# A nanobody against a plasmid stabilization protein, swap by swap

The starting design was a 126-residue nanobody that sat against a helical face of a plasmid stabilization protein from Pseudomonadota. All structures and binding effects here were computed rather than measured, so they may be mistaken.

Target sequence: MARIELAPEVFDDFDRFFDHIAQHDPGAAPERIGEILEAFKILTHSPLIGRPVQGGKRELVIGRATRGYVALYHYLAAIDTVFVLAVRSQREADFKRLP

Starting nanobody: EVQLVESGGGLVQPGGSLRLSCAASGFTFSDYNMYWVRQAPGKGLEWVATIFKGGDYKYYVDSVKGRFTISRDNAKKSLYLQMNSLRAEDTAVYYCARRVWKILPGGTIGPSFAYRGQGTLVTVSS

Folding the sequences together gives this model.
């Protein structure tokens, strides 16, 4: 089964999702992050399941459209490793943490 | 070692204002998102506000939105919370904090506010 590695930037994405949810429902925020992490497990046995995008990367759609997320990742078959590069909410306006 | 020192708490009447300060040392302050959390008597720790390292994203729990303003000064390694229109339910010890995402037993990941100072007491009472 493939290994999962999270880029440091993913933890800033988690901070953003957690804080966004916690504004209205502090108790729900940990559950939502847990759902994202659980969804990453599919990549351990199906690393090519995500939709191909530019630069040899793939996107995994997580959850339902009303509360969905998209993970950008790269699969390196030579070392059987999935690198999760970023996560975004499908419902967020385009609020970038970097200019 | 990481040190966070909160100040500015005190006794204030409902509707009053206070400004909390936090002095940070022992880490590169400008590289970290910073948080205010609070603990009311007999209650658990409650997240209040977040400011991202670039100062470009700010988040507030709904109960304080419009009344509290988080800010930071990276040159002074300082975090601030301006609290206006204070209410009795805002009574708590307020902590300046840094979030850490921890791998828990069993392999799950969870947030932690383990890096926080001694706190500063805010009492809102008639």
């Amino acid at each position: 089964m493939a290994r999962i590695e999270l880029a440091p930037e993913v933890f800033d994405d988690f901070d953003r999702f957690f804080d966004h949810i916690a504004q209205h429902d502090p108790g729900a925020a940990p559950e939502r992050i847990g759902e994202i992490l659980e969804a990453f497990k599919i990549l351990t046995h199906s690393p090519l399941i995500g939709r191909p995008v530019q630069g040899g990367k793939r996107e995994l759609v997580i959850g339902r459209a009303t509360r969905g997320y998209v993970a950008l990742y790269h699969y390196l078959a030579a070392i059987d490793t999935v690198f999760v590069l970023a996560v975004r909410s499908q419902r967020e306006a385009d609020f970038k943490r970097l200019p | 070692e990481v040190q966070l020192v909160e100040s500015g708490g005190g006794l204030v009447q409902p509707g009053g204002s206070l400004r909390l300060s936090c002095a940070a040392s022992g880490f590169t302050f400008s590289d970290y998102n910073m948080y205010w959390v609070r603990q009311a008597p007999g209650k658990g720790l409650e997240w209040v506000a977040t400011i991202f390292k670039g100062g470009d994203y700010k988040y507030y729990v709904d109960s304080v939105k419009g009344r509290f303003t988080i800010s930071r000064d990276n040159a002074k390694k300082s975090l601030y919370l301006q609290m206006n229109s204070l209410r009795a339910e805002d009574t708590a010890v307020y902590y300046c904090a840094r979030r850490v995402w921890k791998i828990l037993p069993g392999g799950t990941i969870g947030p932690s506010f383990a890096y926080r100072g001694q706190g500063t007491l805010v009492t809102v009472s008639s």

Numbering runs sequentially along each chain and follows no antibody scheme.

Polar binder residues met a row of target aspartates: K53 formed a salt bridge with D12, R99 paired with D15 and D19, and N33, Y35 and T50 added hydrogen bonds. Alongside, binder F52 lay against target D15 and R16, and binder Y59 against target D19, H20 and Q23. From CDR3, W101, I109 and P111 reached hydrophobic side chains, while framework residues gathered around target Q23.

Each mutant was built on, and compared with, the best design so far, called the baseline.

## W101I

The W101I mutant was a far poorer predicted binder than the start. The tryptophan had rested on target F11, F14, F18 and I33 and hydrogen-bonded to D15. With isoleucine, the nanobody could not be placed reliably. Hydrophobicity alone was probably no substitute for the broad indole ring and its NH donor.

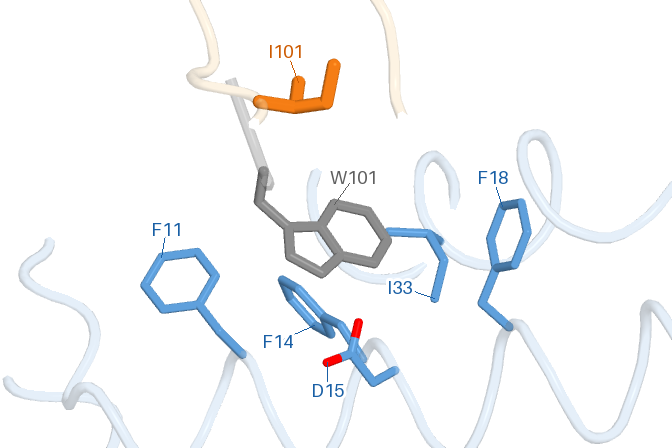
W101I overlaid on the earlier pose by target F11, F14, D15, F18 and I33, with the old side chain gray, the new one orange and target residues blue. Only one of the repeated predictions is pictured each time, with dashes for its possible hydrogen bonds; the text counts only contacts that most of the models share.

## Y57E

Y57E gave a better predicted binder and became the baseline. The CDR2 tyrosine had leaned on target K96 and R97 and hydrogen-bonded to their backbone, whereas glutamate only grazed target R16. A negative charge may suit these basic neighbours, although so light a contact does not fully explain the gain.

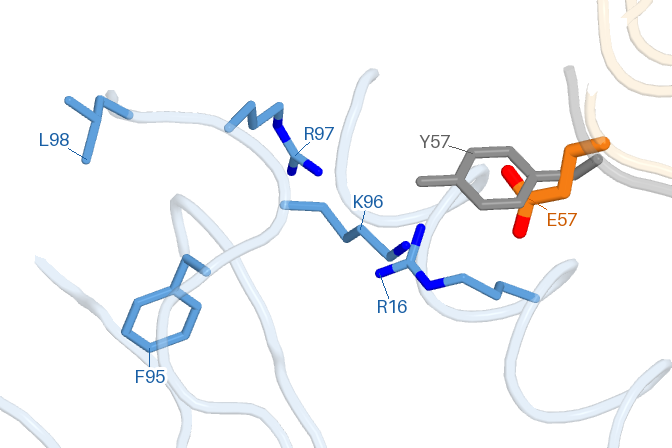
Y57E with target R16 and the stretch from F95 to L98.

## K53P

With K53P, the nanobody was a much poorer predicted binder. The CDR2 lysine had formed a salt bridge with target D12, and no dependable model of the complex emerged with proline. Proline both removes the charge and restricts the backbone, so either effect could have been responsible.

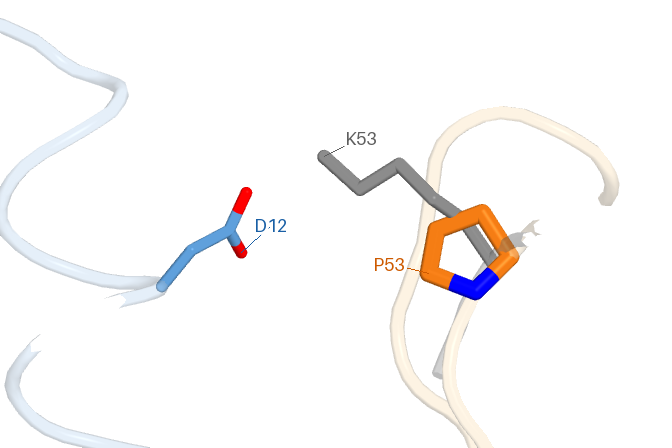
K53P superimposed on the earlier pose, beside target D12.

## K58I

The K58I swap produced a better predicted binder and was carried forward with Y57E. Neither side chain at this CDR2 position held a lasting contact with the target, though binder F52 now also lay against target D12. The benefit may have been indirect, perhaps through the way the loop settled.

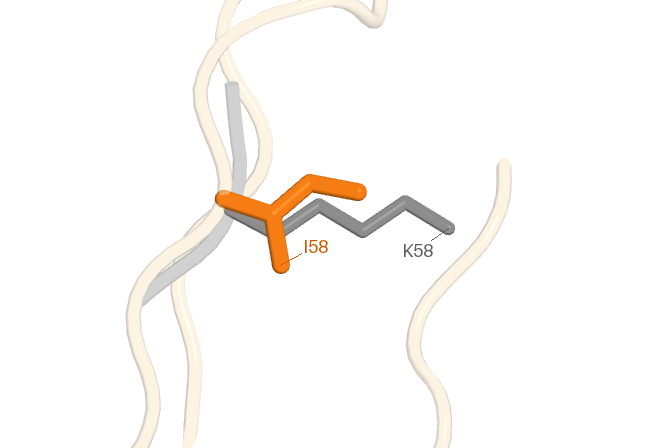
K58I, with no target residue near enough to draw.

## K102A/I109L/P111I/S112G

Together, the CDR3 swaps K102A/I109L/P111I/S112G made a far poorer predicted binder. Binder positions 102 and 112 made no stable contact before or after, and L109 kept the packing against target L37. The visible loss was at 111, where proline had touched target F18 and isoleucine did not. A change in loop shape could also have contributed.

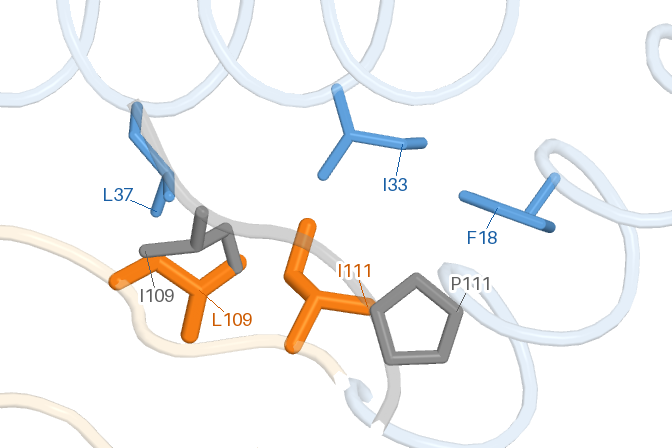
I109L and P111I near target F18, I33 and L37.

## F52N

F52N left the nanobody a much poorer predicted binder. The CDR2 phenylalanine had covered target D12, D15 and R16, while asparagine held none of them. Binder N33 also lost its hydrogen bond to target D12, and binder E57 lost the salt bridge it had by now formed with target R16. Charged side chains have carbon stems that a ring can lie on, and this packing probably supported the polar contacts nearby.

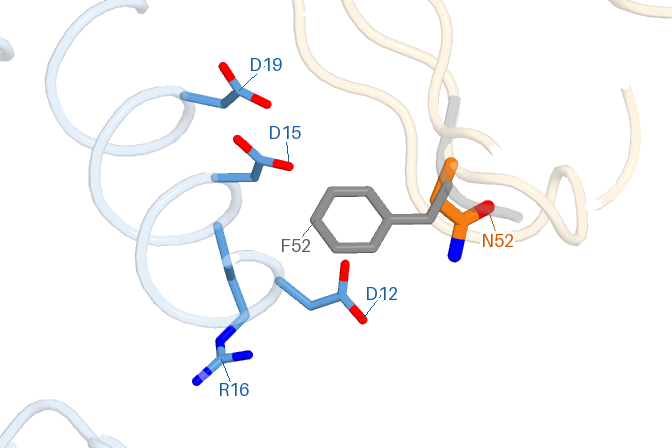
F52N facing target D12, D15, R16 and D19.

## F52Y/I58K/I109L/P111V

A far poorer predicted binder came from F52Y/I58K/I109L/P111V. Binder Y52 traded the ring's packing for a hydrogen bond to target D19, and the same N33 and E57 links disappeared. In CDR3, L109 spread across target F14, I33 and L37, while V111 only brushed target F18. The mutant also undid the helpful K58I, so the blame cannot be assigned to one swap.

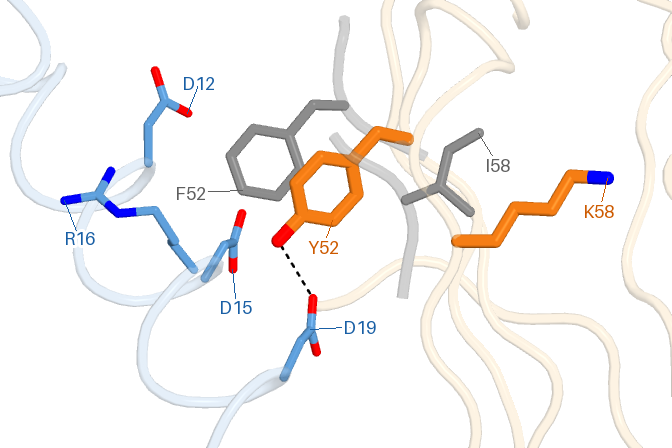
F52Y and I58K, shown with target D12, D15, R16 and D19.

## K102D/G107L/G110K/P111V

The K102D/G107L/G110K/P111V mutant was a better predicted binder, and all four CDR3 swaps joined the baseline. Where glycine had offered no side chain, L107 reached target I4 on a strand and F40 and K41 on a helix. Binder V111 kept the contact with target F18, while D102 and K110 had no consistent partner.

Elsewhere in the loop, I103 gained packing against target L6, and I109 against target F14. A wider hydrophobic footprint is a plausible explanation, but none of these swaps was tested alone.

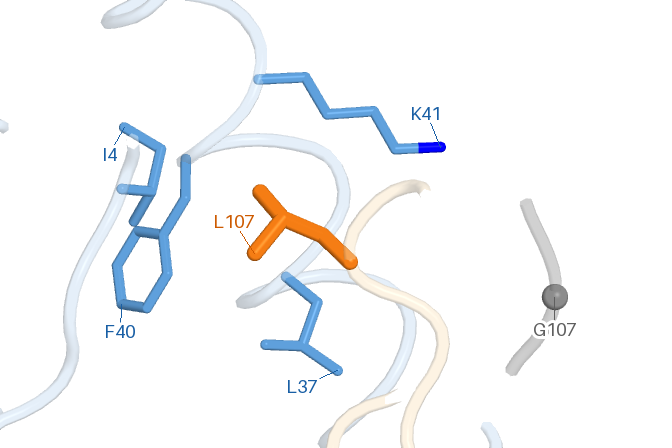
G107L among target I4, L37, F40 and K41, with the old binder overlaid on the new pose.

## Y35Q/Y59S/W101M/L107Q

Against the new baseline, Y35Q/Y59S/W101M/L107Q was a poorer predicted binder. In CDR1, Q35 lost tyrosine's hydrogen bonds to target D15 and D19. Binder S59 held target D19 but released H20 and Q23. Binder M101 still touched target F14, D15 and F18, but lost F11, I33 and the hydrogen bond, and binder Q107 shifted to target L37 and K41. Removing three aromatic side chains probably thinned the interface.

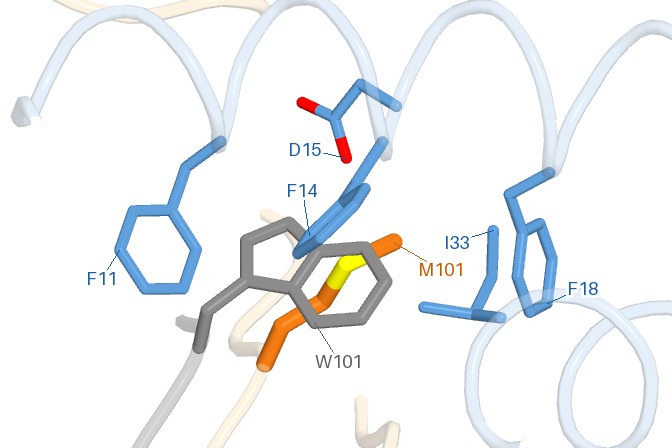
W101M amid target F11, F14, D15, F18 and I33.

## F52D/W101H/G106Y/L107V

Combining F52D/W101H/G106Y/L107V yielded a much poorer predicted binder, with no trustworthy placement on the target. Aspartate brought negative charge to a position facing target D12 and D15. Histidine and valine shrank side chains that had covered hydrophobic surface, and tyrosine added bulk near target K41. Any of these might have hurt.

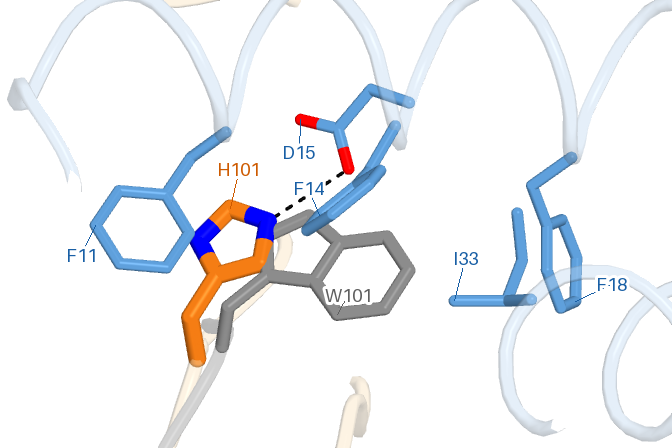
W101H with target F11, F14, D15, F18 and I33.

## T50R

T50R made the nanobody a poorer predicted binder. The CDR2 threonine had nestled against target D19 and hydrogen-bonded to it. Arginine kept the packing and formed a salt bridge, and binder Y35 and Y59 even gained contacts. The contacts thus do not explain the decline, though fitting a long, charged side chain here may have carried a cost.

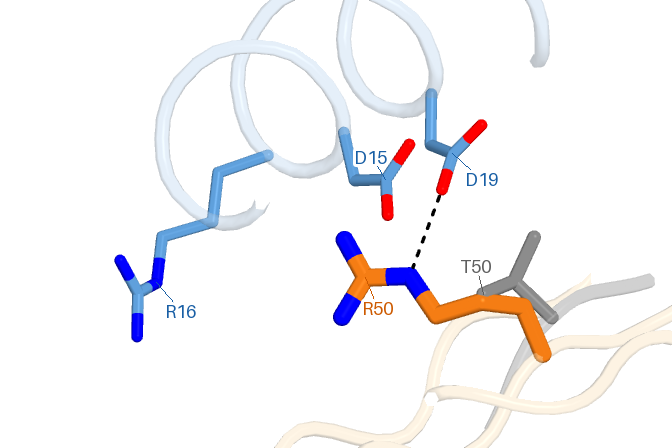
T50R next to target D15, R16 and D19.

## L104G

The L104G mutant was neither a better nor a poorer predicted binder to any clear degree, and the baseline kept its leucine. Neither residue engaged the target consistently, suggesting that this CDR3 side chain contributed little.

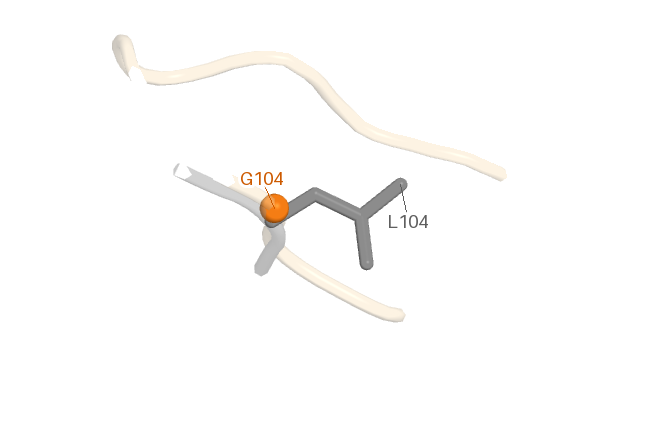
L104G, with no target residue within drawing range.

## T50M/Y59W/R99D/W101Y

With T50M/Y59W/R99D/W101Y, the design was a far poorer predicted binder and could not be positioned with confidence. Binder R99 had paired with target D15 and D19 and leaned on F18, so an aspartate there would be expected to turn attraction into repulsion. However, the other swapped residues had each touched one of those acids too.

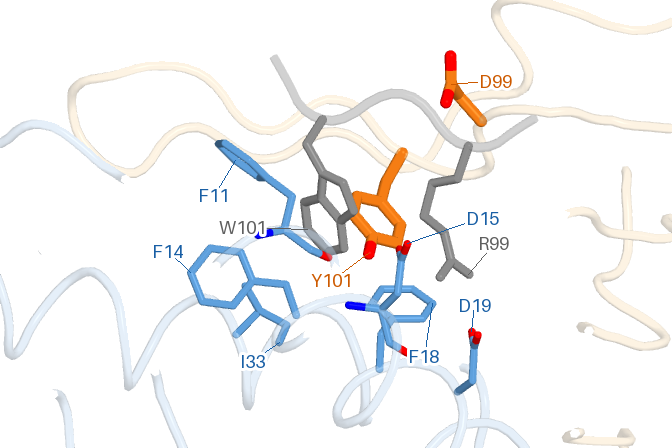
W101Y and R99D overlaid on the earlier pose, with target F11, F14, D15, F18, D19 and I33.

## K53E/W101V/I103L/L107I

The swaps K53E/W101V/I103L/L107I resulted in a much poorer predicted binder, with no reliable binding arrangement. Glutamate reversed the charge facing target D12, and valine removed the indole from the target's phenylalanine cluster. These seem likelier causes than the milder reshaping at binder 103 and 107, but the effects were not separated.

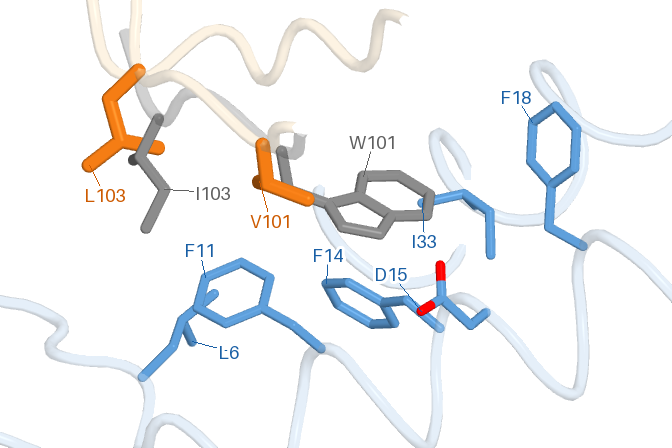
W101V and I103L set onto the earlier pose, near target L6, F11, F14, D15, F18 and I33.

## Y59H

On its own, Y59H gave a far poorer predicted binder. The CDR2 tyrosine had stretched along target D19, H20 and Q23. Histidine instead lay against target R16 and D19, hydrogen-bonding to the latter, and binder E57 lost its salt bridge to R16. The new bond apparently could not offset this rearrangement.

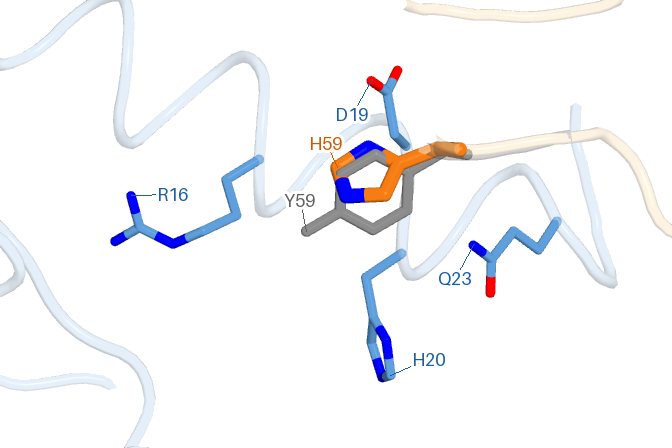
Y59H along target R16, D19, H20 and Q23.

## F52Y

The single swap F52Y produced a poorer predicted binder. Tyrosine still covered target D15 and R16, and added hydrogen bonds to their backbone and to D19, but no longer lay against D12. Binder N33 and T50 lost their hydrogen bonds to target D12 and D19, respectively, and binder E57 lost its packing against R16. The hydroxyl seems to have gained partners at its neighbours' expense.

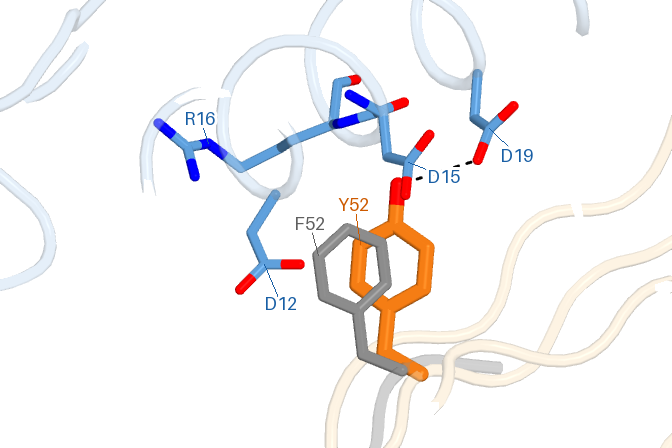
F52Y beside target D12, D15, R16 and D19.

## T50N

A poorer predicted binder followed from T50N. Asparagine preserved both the hydrogen bond and the packing with target D19. Around it, binder F52 slipped off target D12, and binder E57 moved its salt bridge from target R16 to K96. Since arginine also fell short while holding D19, threonine's compact shape may be what suited this site.

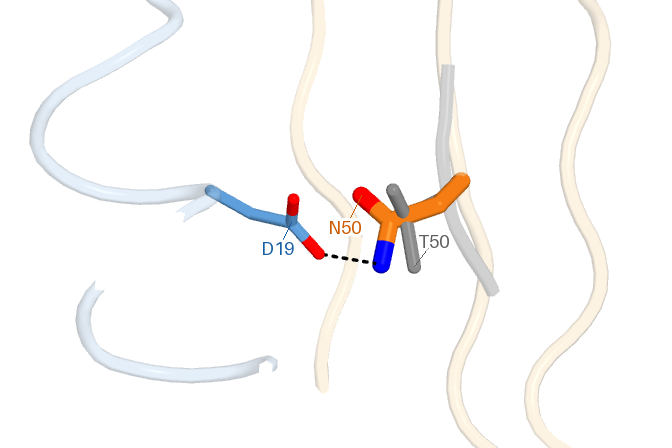
T50N opposite target D19.

## K53Y/Y59H/I103F/G106I

The K53Y/Y59H/I103F/G106I mutant was a much poorer predicted binder. Binder Y53 only skimmed target D12, giving up the salt bridge, and H59 again left target H20 and Q23. Binder F103 kept target L6 but exchanged F11 for L37, while I106, like glycine, hardly reached target K41. Y59H alone had caused a large drop, so the cost of the other swaps is uncertain.

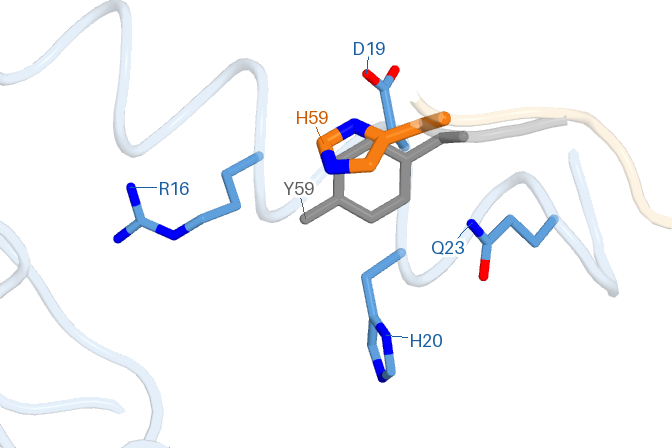
Y59H in this mutant, with target R16, D19, H20 and Q23.

## W101Y

W101Y by itself made a poorer predicted binder. Tyrosine retained packing against target F11, F14 and D15 and hydrogen bonding to D15, but did not reach F18 or I33. The loss was milder than with isoleucine, suggesting that a smaller ring with a donor could do part of tryptophan's job.

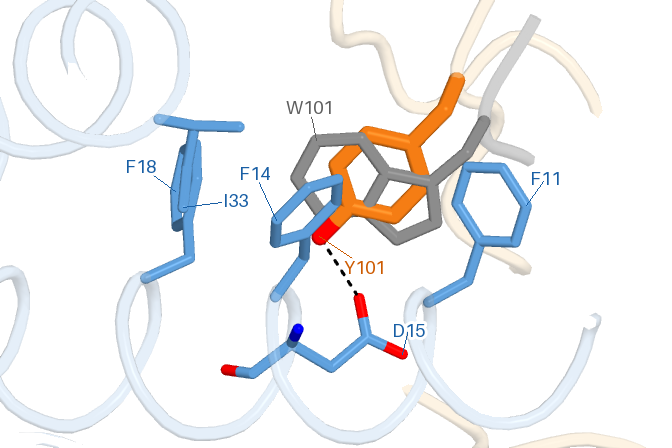
W101Y surrounded by target F11, F14, D15, F18 and I33.

## The final design and what the target wants

The best design carried Y57E/K58I/K102D/G107L/G110K/P111V. It was a far better predicted binder than the start, with a confidently modelled interface.

Final nanobody: EVQLVESGGGLVQPGGSLRLSCAASGFTFSDYNMYWVRQAPGKGLEWVATIFKGGDEIYYVDSVKGRFTISRDNAKKSLYLQMNSLRAEDTAVYYCARRVWDILPGLTIKVSFAYRGQGTLVTVSS

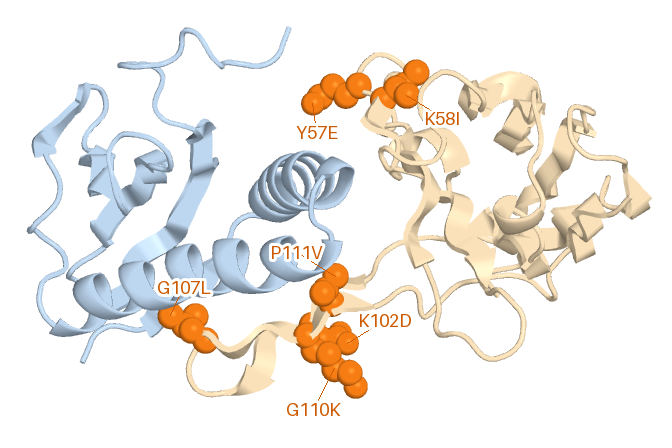
The final complex, with the target pale blue, the binder pale orange and side chains that differ from the start as orange spheres.

The predictions favor specific aromatic side chains at three binder positions: tryptophan at 101 for the target's hydrophobic patch around F11, F14, F18 and I33, phenylalanine at 52 over target D12, D15 and R16, and tyrosine at 59 along target D19, H20 and Q23. Even other rings fared worse at each.

Around the target's aspartates, they favor a compact threonine at binder 50 and keeping N33, Y35, K53 and R99 as polar partners, although no swap isolated the value of either charge. They also prefer binder E57 near target R16, and I58 despite its lack of direct contact. In CDR3, they favor hydrophobic residues at 103, 107, 109 and 111, supported as a group, that extend coverage toward target I4, L6 and F40.

The changes to avoid, on these predictions, are shrinking the aromatic anchors, placing proline at 53, adding polar contacts that displace existing ones and, more tentatively, setting acids opposite the target's aspartates.